# Exploring a nanobody interface with baculoviral IAP repeat-containing protein 3

The target is baculoviral IAP repeat-containing protein 3 from Elysia.

Target sequence: MASYESRLATFSHWPLDNIISREEVAQAGFFYTGDSDCTRCYCCGGGVRNWKREDNAWLEHARWFPCCALVQSTLSEELVDVVREMRKNNQKITTDSVNHELTRTQAKQNKDDQMDEMDTSRD

Starting nanobody, numbered sequentially rather than by an antibody scheme: QVQLQESGGGLVQAGGSLRLSCAASGSISIFNIWTWYRQAPGKQREWVATMYPSGRADYASSVEGRFTLSRDNAKNTVYLQMNSLKPEDTAVYYCNLLDLSGTYWGQGTQVTVSS

Modelled complex:
């Protein structure tokens, strides 16, 4: 299952082509178990199911299994760190929220203290 | 907003080499996945190769060992080095960028491999 083409072949009866493509899920290291929408990473064995239209397969992989060797070798270290911090802070992991966090982090480095104060929450 | 410009296509004899470029204008995030596709007349678009944010690359079995992806982050450009070209490699080659800001396509560059 280390090859993309071998993983893609497991998706012959993938039920969610109109939700998330088999190509995206396979590209992110998953193979289809054949049961419901259950997939597993060939490298770390981590499972993801209940895929949603808004999901990015690589971000879900990094969100749930950040120590996966495939994740670490495929995504940039900075990106994995951002996802880890967002998970620690119970932030939703989507392409939009990760992009916002990366943009906010860069703006903070360029001296944008007022945005940081406004983003602070207290419970 | 990102725009992609492919270049480097042309006519080459079988066994020859070409290097395709895909340059992005504008800002792209550190989550960026670059994919080359190709489409021959009357055929479905075919995946060729993908470059991941870390610089790791995957290739279709039909091109592995002959094609190599590389990237120049300073220029927001990926390159597809195509060696040992065969007539069956003849197609329009398309660059795709998946960035956090969206998905972008180039207009394509023609590669023609004569026997």
């Amino acid at each position: 299952m280390a090859s993309y083409e071998s993983r893609l072949a497991t998706f012959s009866h993938w039920p969610l082509d109109n939700i998330i493509s088999r190509e995206e899920v396979a590209q992110a290291g998953f193979f289809y178990t054949g049961d419901s929408d259950c997939t597993r990473c060939y490298c770390c064995g981590g499972g993801v199911r209940n895929w949603k239209r808004e999901d990015n397969a690589w971000l879900e992989h990094a969100r749930w299994f950040p120590c996966c060797a495939l994740v670490q070798s495929t995504l940039s270290e900075e990106l994995v760190d951002v996802v880890r911090e967002m998970r620690k802070n119970n932030q939703k992991i989507t392409t939009d929220s990760v992009n916002h966090e990366l943009t906010r982090t860069q703006a903070k480095q360029n001296k944008d203290d007022q945005m940081d104060e406004m983003d602070t929450s207290r419970d | 907003q990102v725009q992609l410009q492919e270049s480097g296509g042309g006519l080459v004899q079988a066994g020859g080499s070409l290097r395709l470029s895909c340059a992005a204008s504008g800002s792209i995030s550190i989550f960026n996945i670059w994919t080359w596709y190709r489409q021959a007349p009357g055929k479905q678009r075919e995946w060729v190769a993908t470059m991941y944010p870390s610089g790791r690359a995957d290739y279709a079995s039909s091109v592995e060992g002959r094609f190599t992806l590389s990237r120049d982050n300073a220029k927001n450009t990926v390159y597809l080095q195509m060696n040992s070209l065969k007539p069956e490699d003849t197609a329009v080659y398309y660059c795709n960028l998946l960035d956090l800001s969206g998905t972008y396509w180039g207009q394509g560059t023609q590669v023609t491999v004569s026997s």

Every structure and outcome here comes from computed models of the complex, not from measurement.

## 1. What does p.Ile30Leu + p.Tyr52Phe do?

The binder's Ile30, in CDR1, rests against target Glu78, Leu79 and Leu102, while its Tyr52, in CDR2, meets target Gln27, Trp58 and Thr74. With both replaced, predicted affinity holds about level, and the starting design remains the parent sequence.

Leu30 keeps only target Glu78, Phe52 loses target Gln27, and binder Arg56 moves its hydrogen bond from target Thr74 to Ser73. Both replacements are conservative, which may be why they are tolerated.

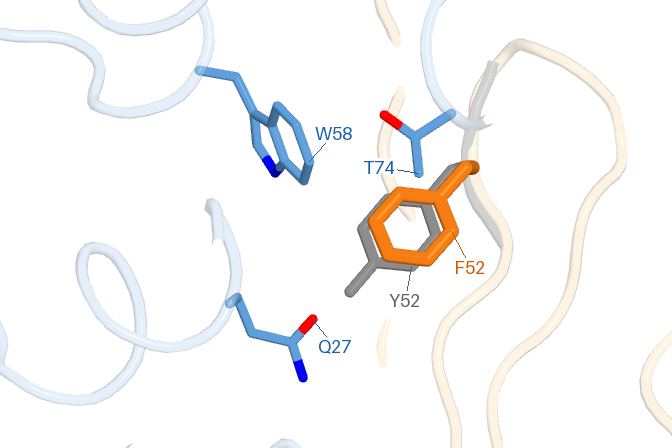
Binder p.Tyr52Phe, with the old side chain in gray, the new one in orange, and target Gln27, Trp58 and Thr74 in blue. Here and below, any dashes link polar atoms that lie close in one sampled model; the text counts only contacts that most of the models share.

## 2. How does p.Phe31His fare?

Phe31 in the binder's CDR1 lies against target Asn56, Trp58 and Leu79. The histidine variant ranks far lower and is dropped.

The nanobody can no longer be placed reliably, so there are no new contacts to read. Histidine's smaller, more polar ring may lose hydrophobic packing without finding a polar partner in return.

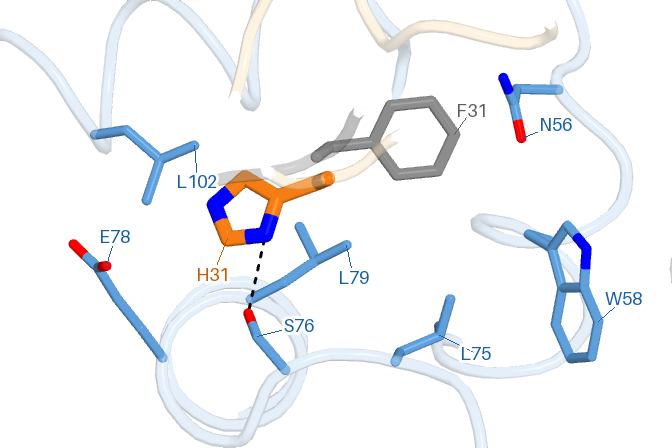
Binder p.Phe31His among target residues including Asn56, Trp58 and Leu79.

## 3. What follows from p.Leu100Asn?

In CDR3, binder Leu100 nestles against Thr95, Val98 and Asn99 on a target helix. Predicted affinity falls sharply with asparagine, so the parent sequence stays.

No trustworthy arrangement of the complex emerges. Asparagine is close to leucine in size but polar, which suggests that this patch needs a nonpolar partner.

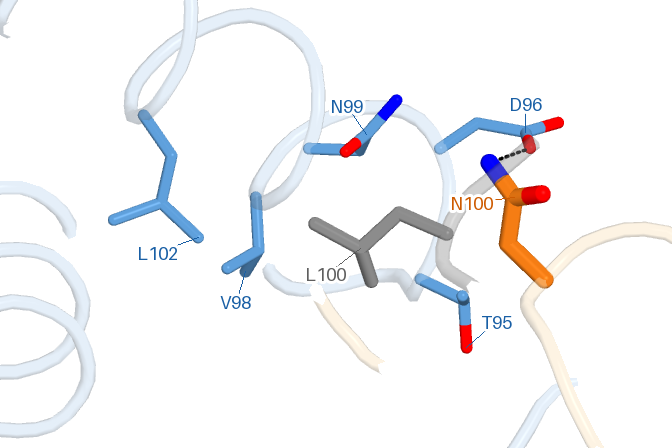
Binder p.Leu100Asn beside target Thr95, Val98, Asn99 and their neighbors.

## 4. What happens with p.Ser29Thr + p.Asp58Glu?

Binder Ser29 in CDR1 only grazes target Asn99, and binder Asp58 in CDR2 has no consistent partner. The pair of replacements ranks far higher, and this design becomes the parent sequence.

Thr29 still just brushes target Asn99, whereas Glu58 leans on target Tyr4 and hydrogen bonds to its backbone. Glutamate's extra methylene plausibly supplies the reach, but neither replacement is tested alone, so the gain belongs to the pair.

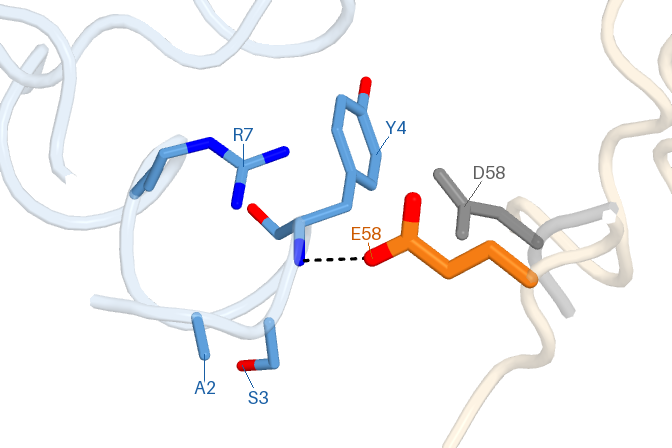
Binder p.Asp58Glu with target Ala2, Ser3, Tyr4 and Arg7.

## 5. What does p.Ile30Leu do by itself?

Binder Ile30 still touches target Glu78, Leu79 and Leu102. With leucine the design ranks about the same, and the parent sequence keeps isoleucine.

Leu30 holds on to target Glu78 and Leu102 but lets go of Leu79. An equally large hydrophobic side chain seems to serve similarly despite its different branching.

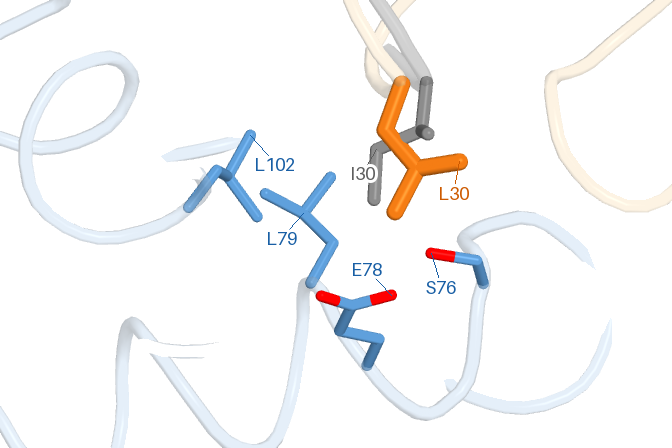
Binder p.Ile30Leu near target Ser76, Glu78, Leu79 and Leu102.

## 6. What does p.Tyr52Phe do by itself?

This round removes the hydroxyl from binder Tyr52, which sits against target Gln27, Trp58 and Thr74. Predicted affinity rises, and Phe52 joins the parent sequence.

The ring keeps the same partners, while binder Glu58 loses its packing and hydrogen bond with target Tyr4, so the contacts do not explain the gain. A less polar ring may suit the surface around target Trp58. Round 1 shows no such benefit, but there the replacement comes with Leu30 and a different parent sequence.

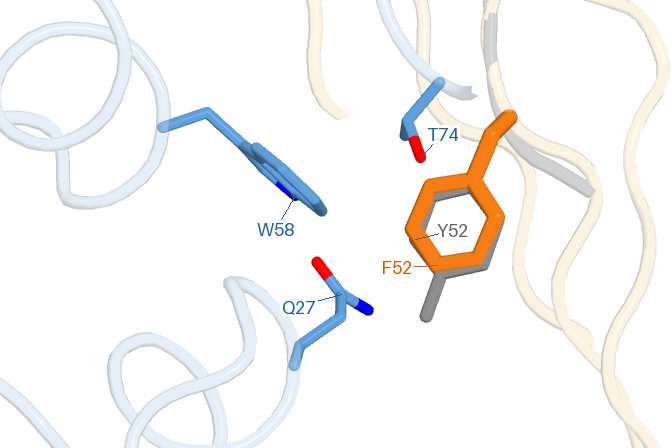
Binder p.Tyr52Phe alongside target Gln27, Trp58 and Thr74.

## 7. How does p.Leu98Arg compare?

Leu98, in the binder's CDR3, makes no lasting contact with the target. The arginine variant ranks higher and is carried forward.

Arg98 lies against target Glu24, forms a salt bridge with it and hydrogen bonds to target Gln27. A long, positive side chain probably helps by reaching an acidic, polar spot that leucine leaves unused.

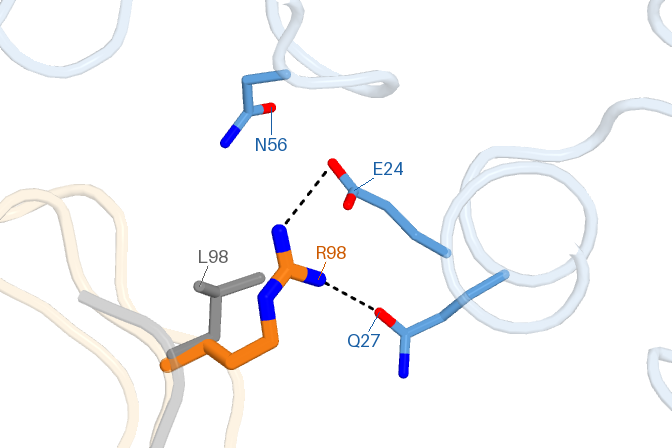
Binder p.Leu98Arg with target Glu24, Gln27 and Asn56.

## 8. What comes of p.Ile33Ala + p.Arg98Ile?

Binder Ile33 in CDR1 now rests on target Gln27, and binder Arg98 engages target Glu24 and Gln27. Replacing both makes predicted affinity fall steeply, and neither replacement is kept.

Ala33 scarcely reaches target Gln27, and Ile98 touches target Glu24 without arginine's salt bridge or hydrogen bond. Elsewhere, binder Ile30, Phe52 and Arg56 lose contacts, binder Thr35 and Tyr37 gain hydrogen bonds, and binder Glu46 comes near the like-charged target Glu5. Lost packing and lost charge pairing may both contribute, but this round cannot separate them.

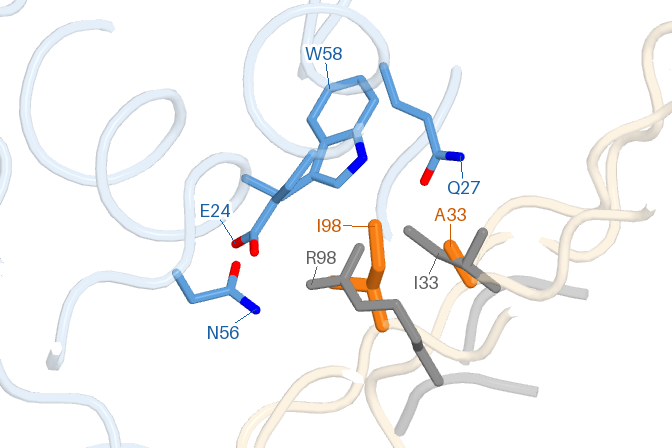
Binder p.Ile33Ala + p.Arg98Ile near target Glu24, Gln27, Asn56 and Trp58.

## 9. Where does p.Thr29His + p.Ile30Tyr rank?

Binder Thr29 skims target Asn99, and binder Ile30 sits on target Glu78, Leu79 and Leu102. With rings at both positions the design ranks lower and is set aside.

His29 contacts and hydrogen bonds to target Asn99. Tyr30 hydrogen bonds to target Glu78 and touches Glu78, Leu102 and Gln106, but not Leu79. Binder Arg98 also loses its bond to target Gln27. The new polar contacts may not make up for a poorer fit, though neither replacement can be singled out.

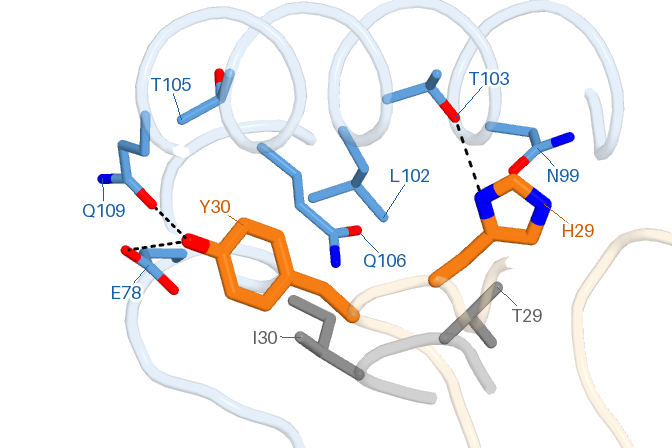
Binder p.Thr29His + p.Ile30Tyr with target residues including Glu78, Asn99, Leu102 and Gln106.

## 10. What is the effect of p.Phe31Glu?

In this parent sequence, binder Phe31 meets the hydrophobic target residues Trp58, Leu75 and Leu79. Glutamate leaves predicted affinity about unchanged, and Phe31 is retained.

Glu31 still touches target Leu79 and hydrogen bonds to the backbone and side chain of target Ser76. Meanwhile, binder Ile30 loses target Glu78 and Leu79, and binder Arg98 loses its bond to target Gln27. The new bonds may offset those losses. Histidine apparently finds no such compensation in round 2, albeit in an earlier parent sequence.

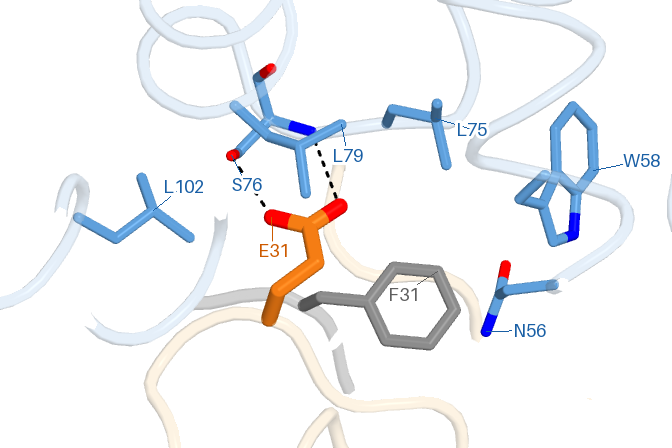
Binder p.Phe31Glu among target residues including Trp58, Leu75, Ser76 and Leu79.

## 11. How does the design respond to p.Arg56Asp?

This round reverses the charge of binder Arg56, a CDR2 residue that hydrogen bonds to target Thr74. Predicted affinity falls, so arginine stays.

Asp56 makes only glancing contact with target Ser73, probably because it is too short to take over arginine's role, though charge may matter too. Binder Glu58 regains its hold on target Tyr4 without rescuing the design.

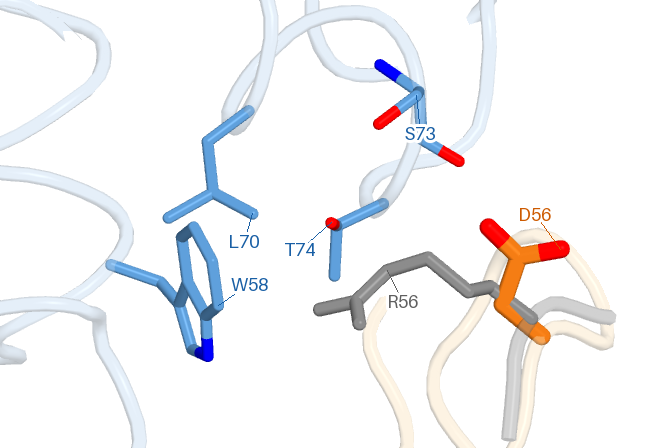
Binder p.Arg56Asp beside target Trp58, Leu70, Ser73 and Thr74.

## 12. What does p.Phe52Glu change?

The ring of binder Phe52 spans target Gln27, Trp58 and Thr74. The glutamate variant ranks far lower and is discarded.

Glu52 retains only target Thr74. Binder Pro53 parts from target Leu75, binder Ser54 loses a hydrogen bond to the target's Thr74 backbone, and binder Ile30 leaves target Leu79, although binder Glu58 again engages target Tyr4. The ring likely supports the fit of CDR2 in a way that a flexible, charged side chain cannot.

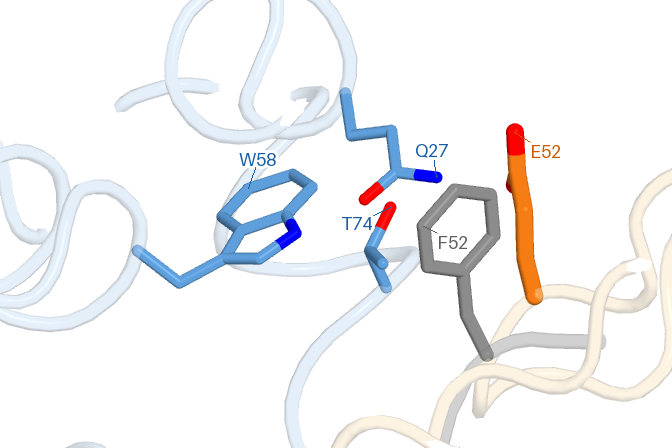
Binder p.Phe52Glu with target Gln27, Trp58 and Thr74.

## 13. What happens with p.Ile33Ser + p.Glu58Arg?

Binder Ile33 contacts target Gln27, while binder Glu58 lightly brushes target Tyr4 and Arg7. Predicted affinity falls a long way with this pair, and the parent sequence stands.

The modelled placement is too uncertain to interpret. Serine may give up useful packing, and arginine may be repelled by target Arg7, but either or both could be responsible.

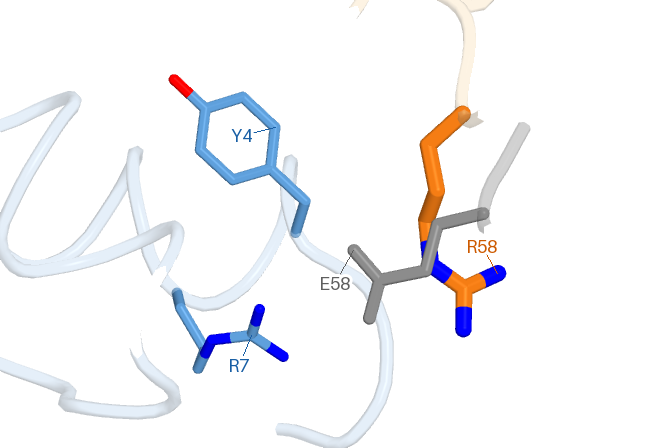
Binder p.Glu58Arg near target Tyr4 and Arg7.

## 14. How does p.Leu100Phe fare?

Binder Leu100 lies along target Thr95, Val98 and Asn99. Phenylalanine ranks about level with it and is not adopted.

Phe100 keeps those partners and adds target Leu59, Leu79 and Leu102, yet the broader contact brings no clear benefit. Taken with round 3, this suggests that nonpolar character matters more here than extra size.

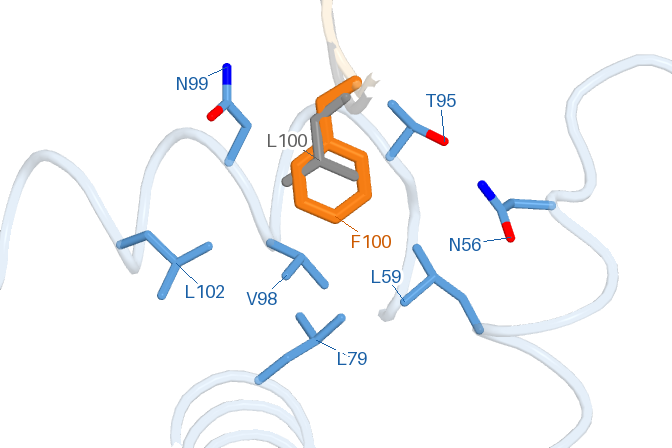
Binder p.Leu100Phe among target residues including Leu59, Leu79, Thr95, Val98 and Leu102.

## 15. What follows from p.Ile30Phe?

This round puts a nonpolar ring where binder Ile30 meets target Glu78, Leu79 and Leu102. Predicted affinity falls, and isoleucine remains.

Phe30 trades target Leu79 for Ser76. Binder Arg98 loses its bond to target Gln27, and binder Leu100 slips off target Val98. Since leucine is tolerated and the Tyr30 design also ranks lower, an aromatic ring may be too bulky here.

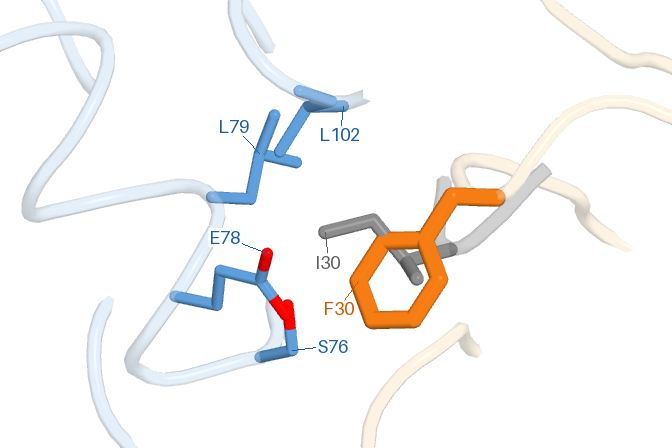
Binder p.Ile30Phe beside target Ser76, Glu78, Leu79 and Leu102.

## 16. Where does p.Phe31Ser + p.Phe52Leu rank?

Both binder rings touch target Trp58, with Phe31 also on target Leu75 and Leu79, and Phe52 on target Gln27 and Thr74. The double replacement ranks far lower and goes no further.

The prediction offers no dependable binding geometry. Removing both rings plausibly strips away much of the packing around target Trp58, though each replacement's share is unknown.

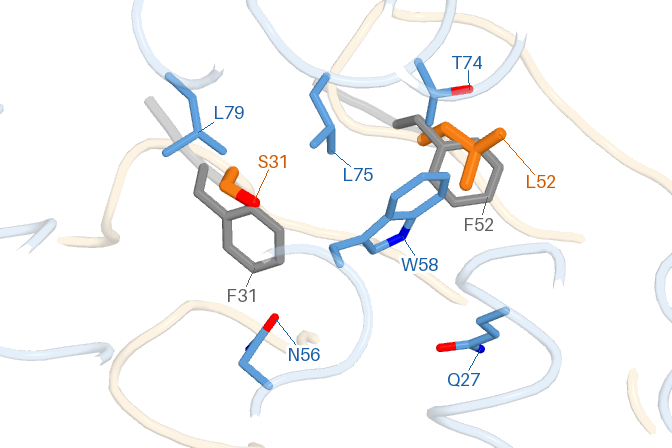
Binder p.Phe31Ser + p.Phe52Leu with target residues including Gln27, Trp58, Thr74 and Leu79.

## 17. What is the effect of p.Ile33Met?

Binder Ile33 presents a branched side chain to target Gln27. With unbranched methionine, predicted affinity falls, and the parent sequence is kept.

Met33 still touches target Gln27, but binder Arg98 loses its hydrogen bond to that residue and binder Ile30 loses target Leu79. The longer, more flexible chain may unsettle its neighbors.

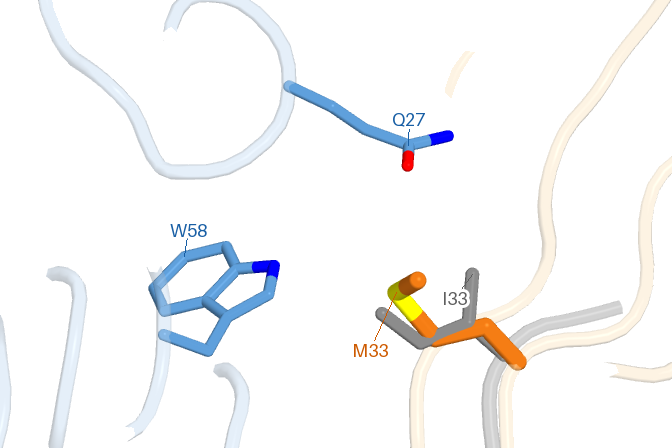
Binder p.Ile33Met near target Gln27 and Trp58.

## The resulting design

The best design overall comes from round 7 and carries p.Ser29Thr + p.Tyr52Phe + p.Asp58Glu + p.Leu98Arg. It ranks far higher than the start, and its interface is predicted with confidence.

Final sequence: QVQLQESGGGLVQAGGSLRLSCAASGSITIFNIWTWYRQAPGKQREWVATMFPSGRAEYASSVEGRFTLSRDNAKNTVYLQMNSLKPEDTAVYYCNLRDLSGTYWGQGTQVTVSS

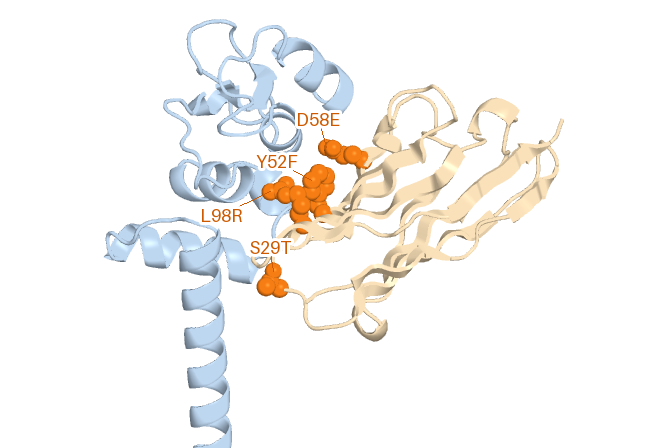
The whole final complex, with the target in pale blue, the binder in pale orange and the side chains that differ from the start as orange spheres.

## What this target wants from a binder

The predictions favor nonpolar packing around target Trp58, Leu75 and Leu79. On the binder, that means phenylalanine at 52 and an aliphatic residue, isoleucine or leucine, at 30. Phenylalanine suits position 31, although glutamate bonding to target Ser76 ranks similarly. Isoleucine fares best of the residues tried at 33, and position 100 calls for a hydrophobic side chain, leucine or phenylalanine, against the helix bearing target Val98.

Around this core, the models favor binder Arg98 pairing with target Glu24, and binder Arg56 bonding to target Thr74. Binder Thr29 and Glu58 help as a pair, although the glutamate's hold on target Tyr4 fades in the final model. Binder Pro53 and Ser54 meet the target's Ser73 to Leu75 stretch, and framework Trp47 and Ser61 meet the target near Glu5, but their importance is untested.

The predictions argue against an aromatic ring at binder position 30, histidine at 31, methionine at 33, acidic residues at 52 or 56, and asparagine at 100. They also disfavor the paired replacements that shrink residue 33 or remove both rings at 31 and 52. Extra contacts alone do not reliably raise predicted affinity, so each replacement is best judged together with what its neighbors keep or lose.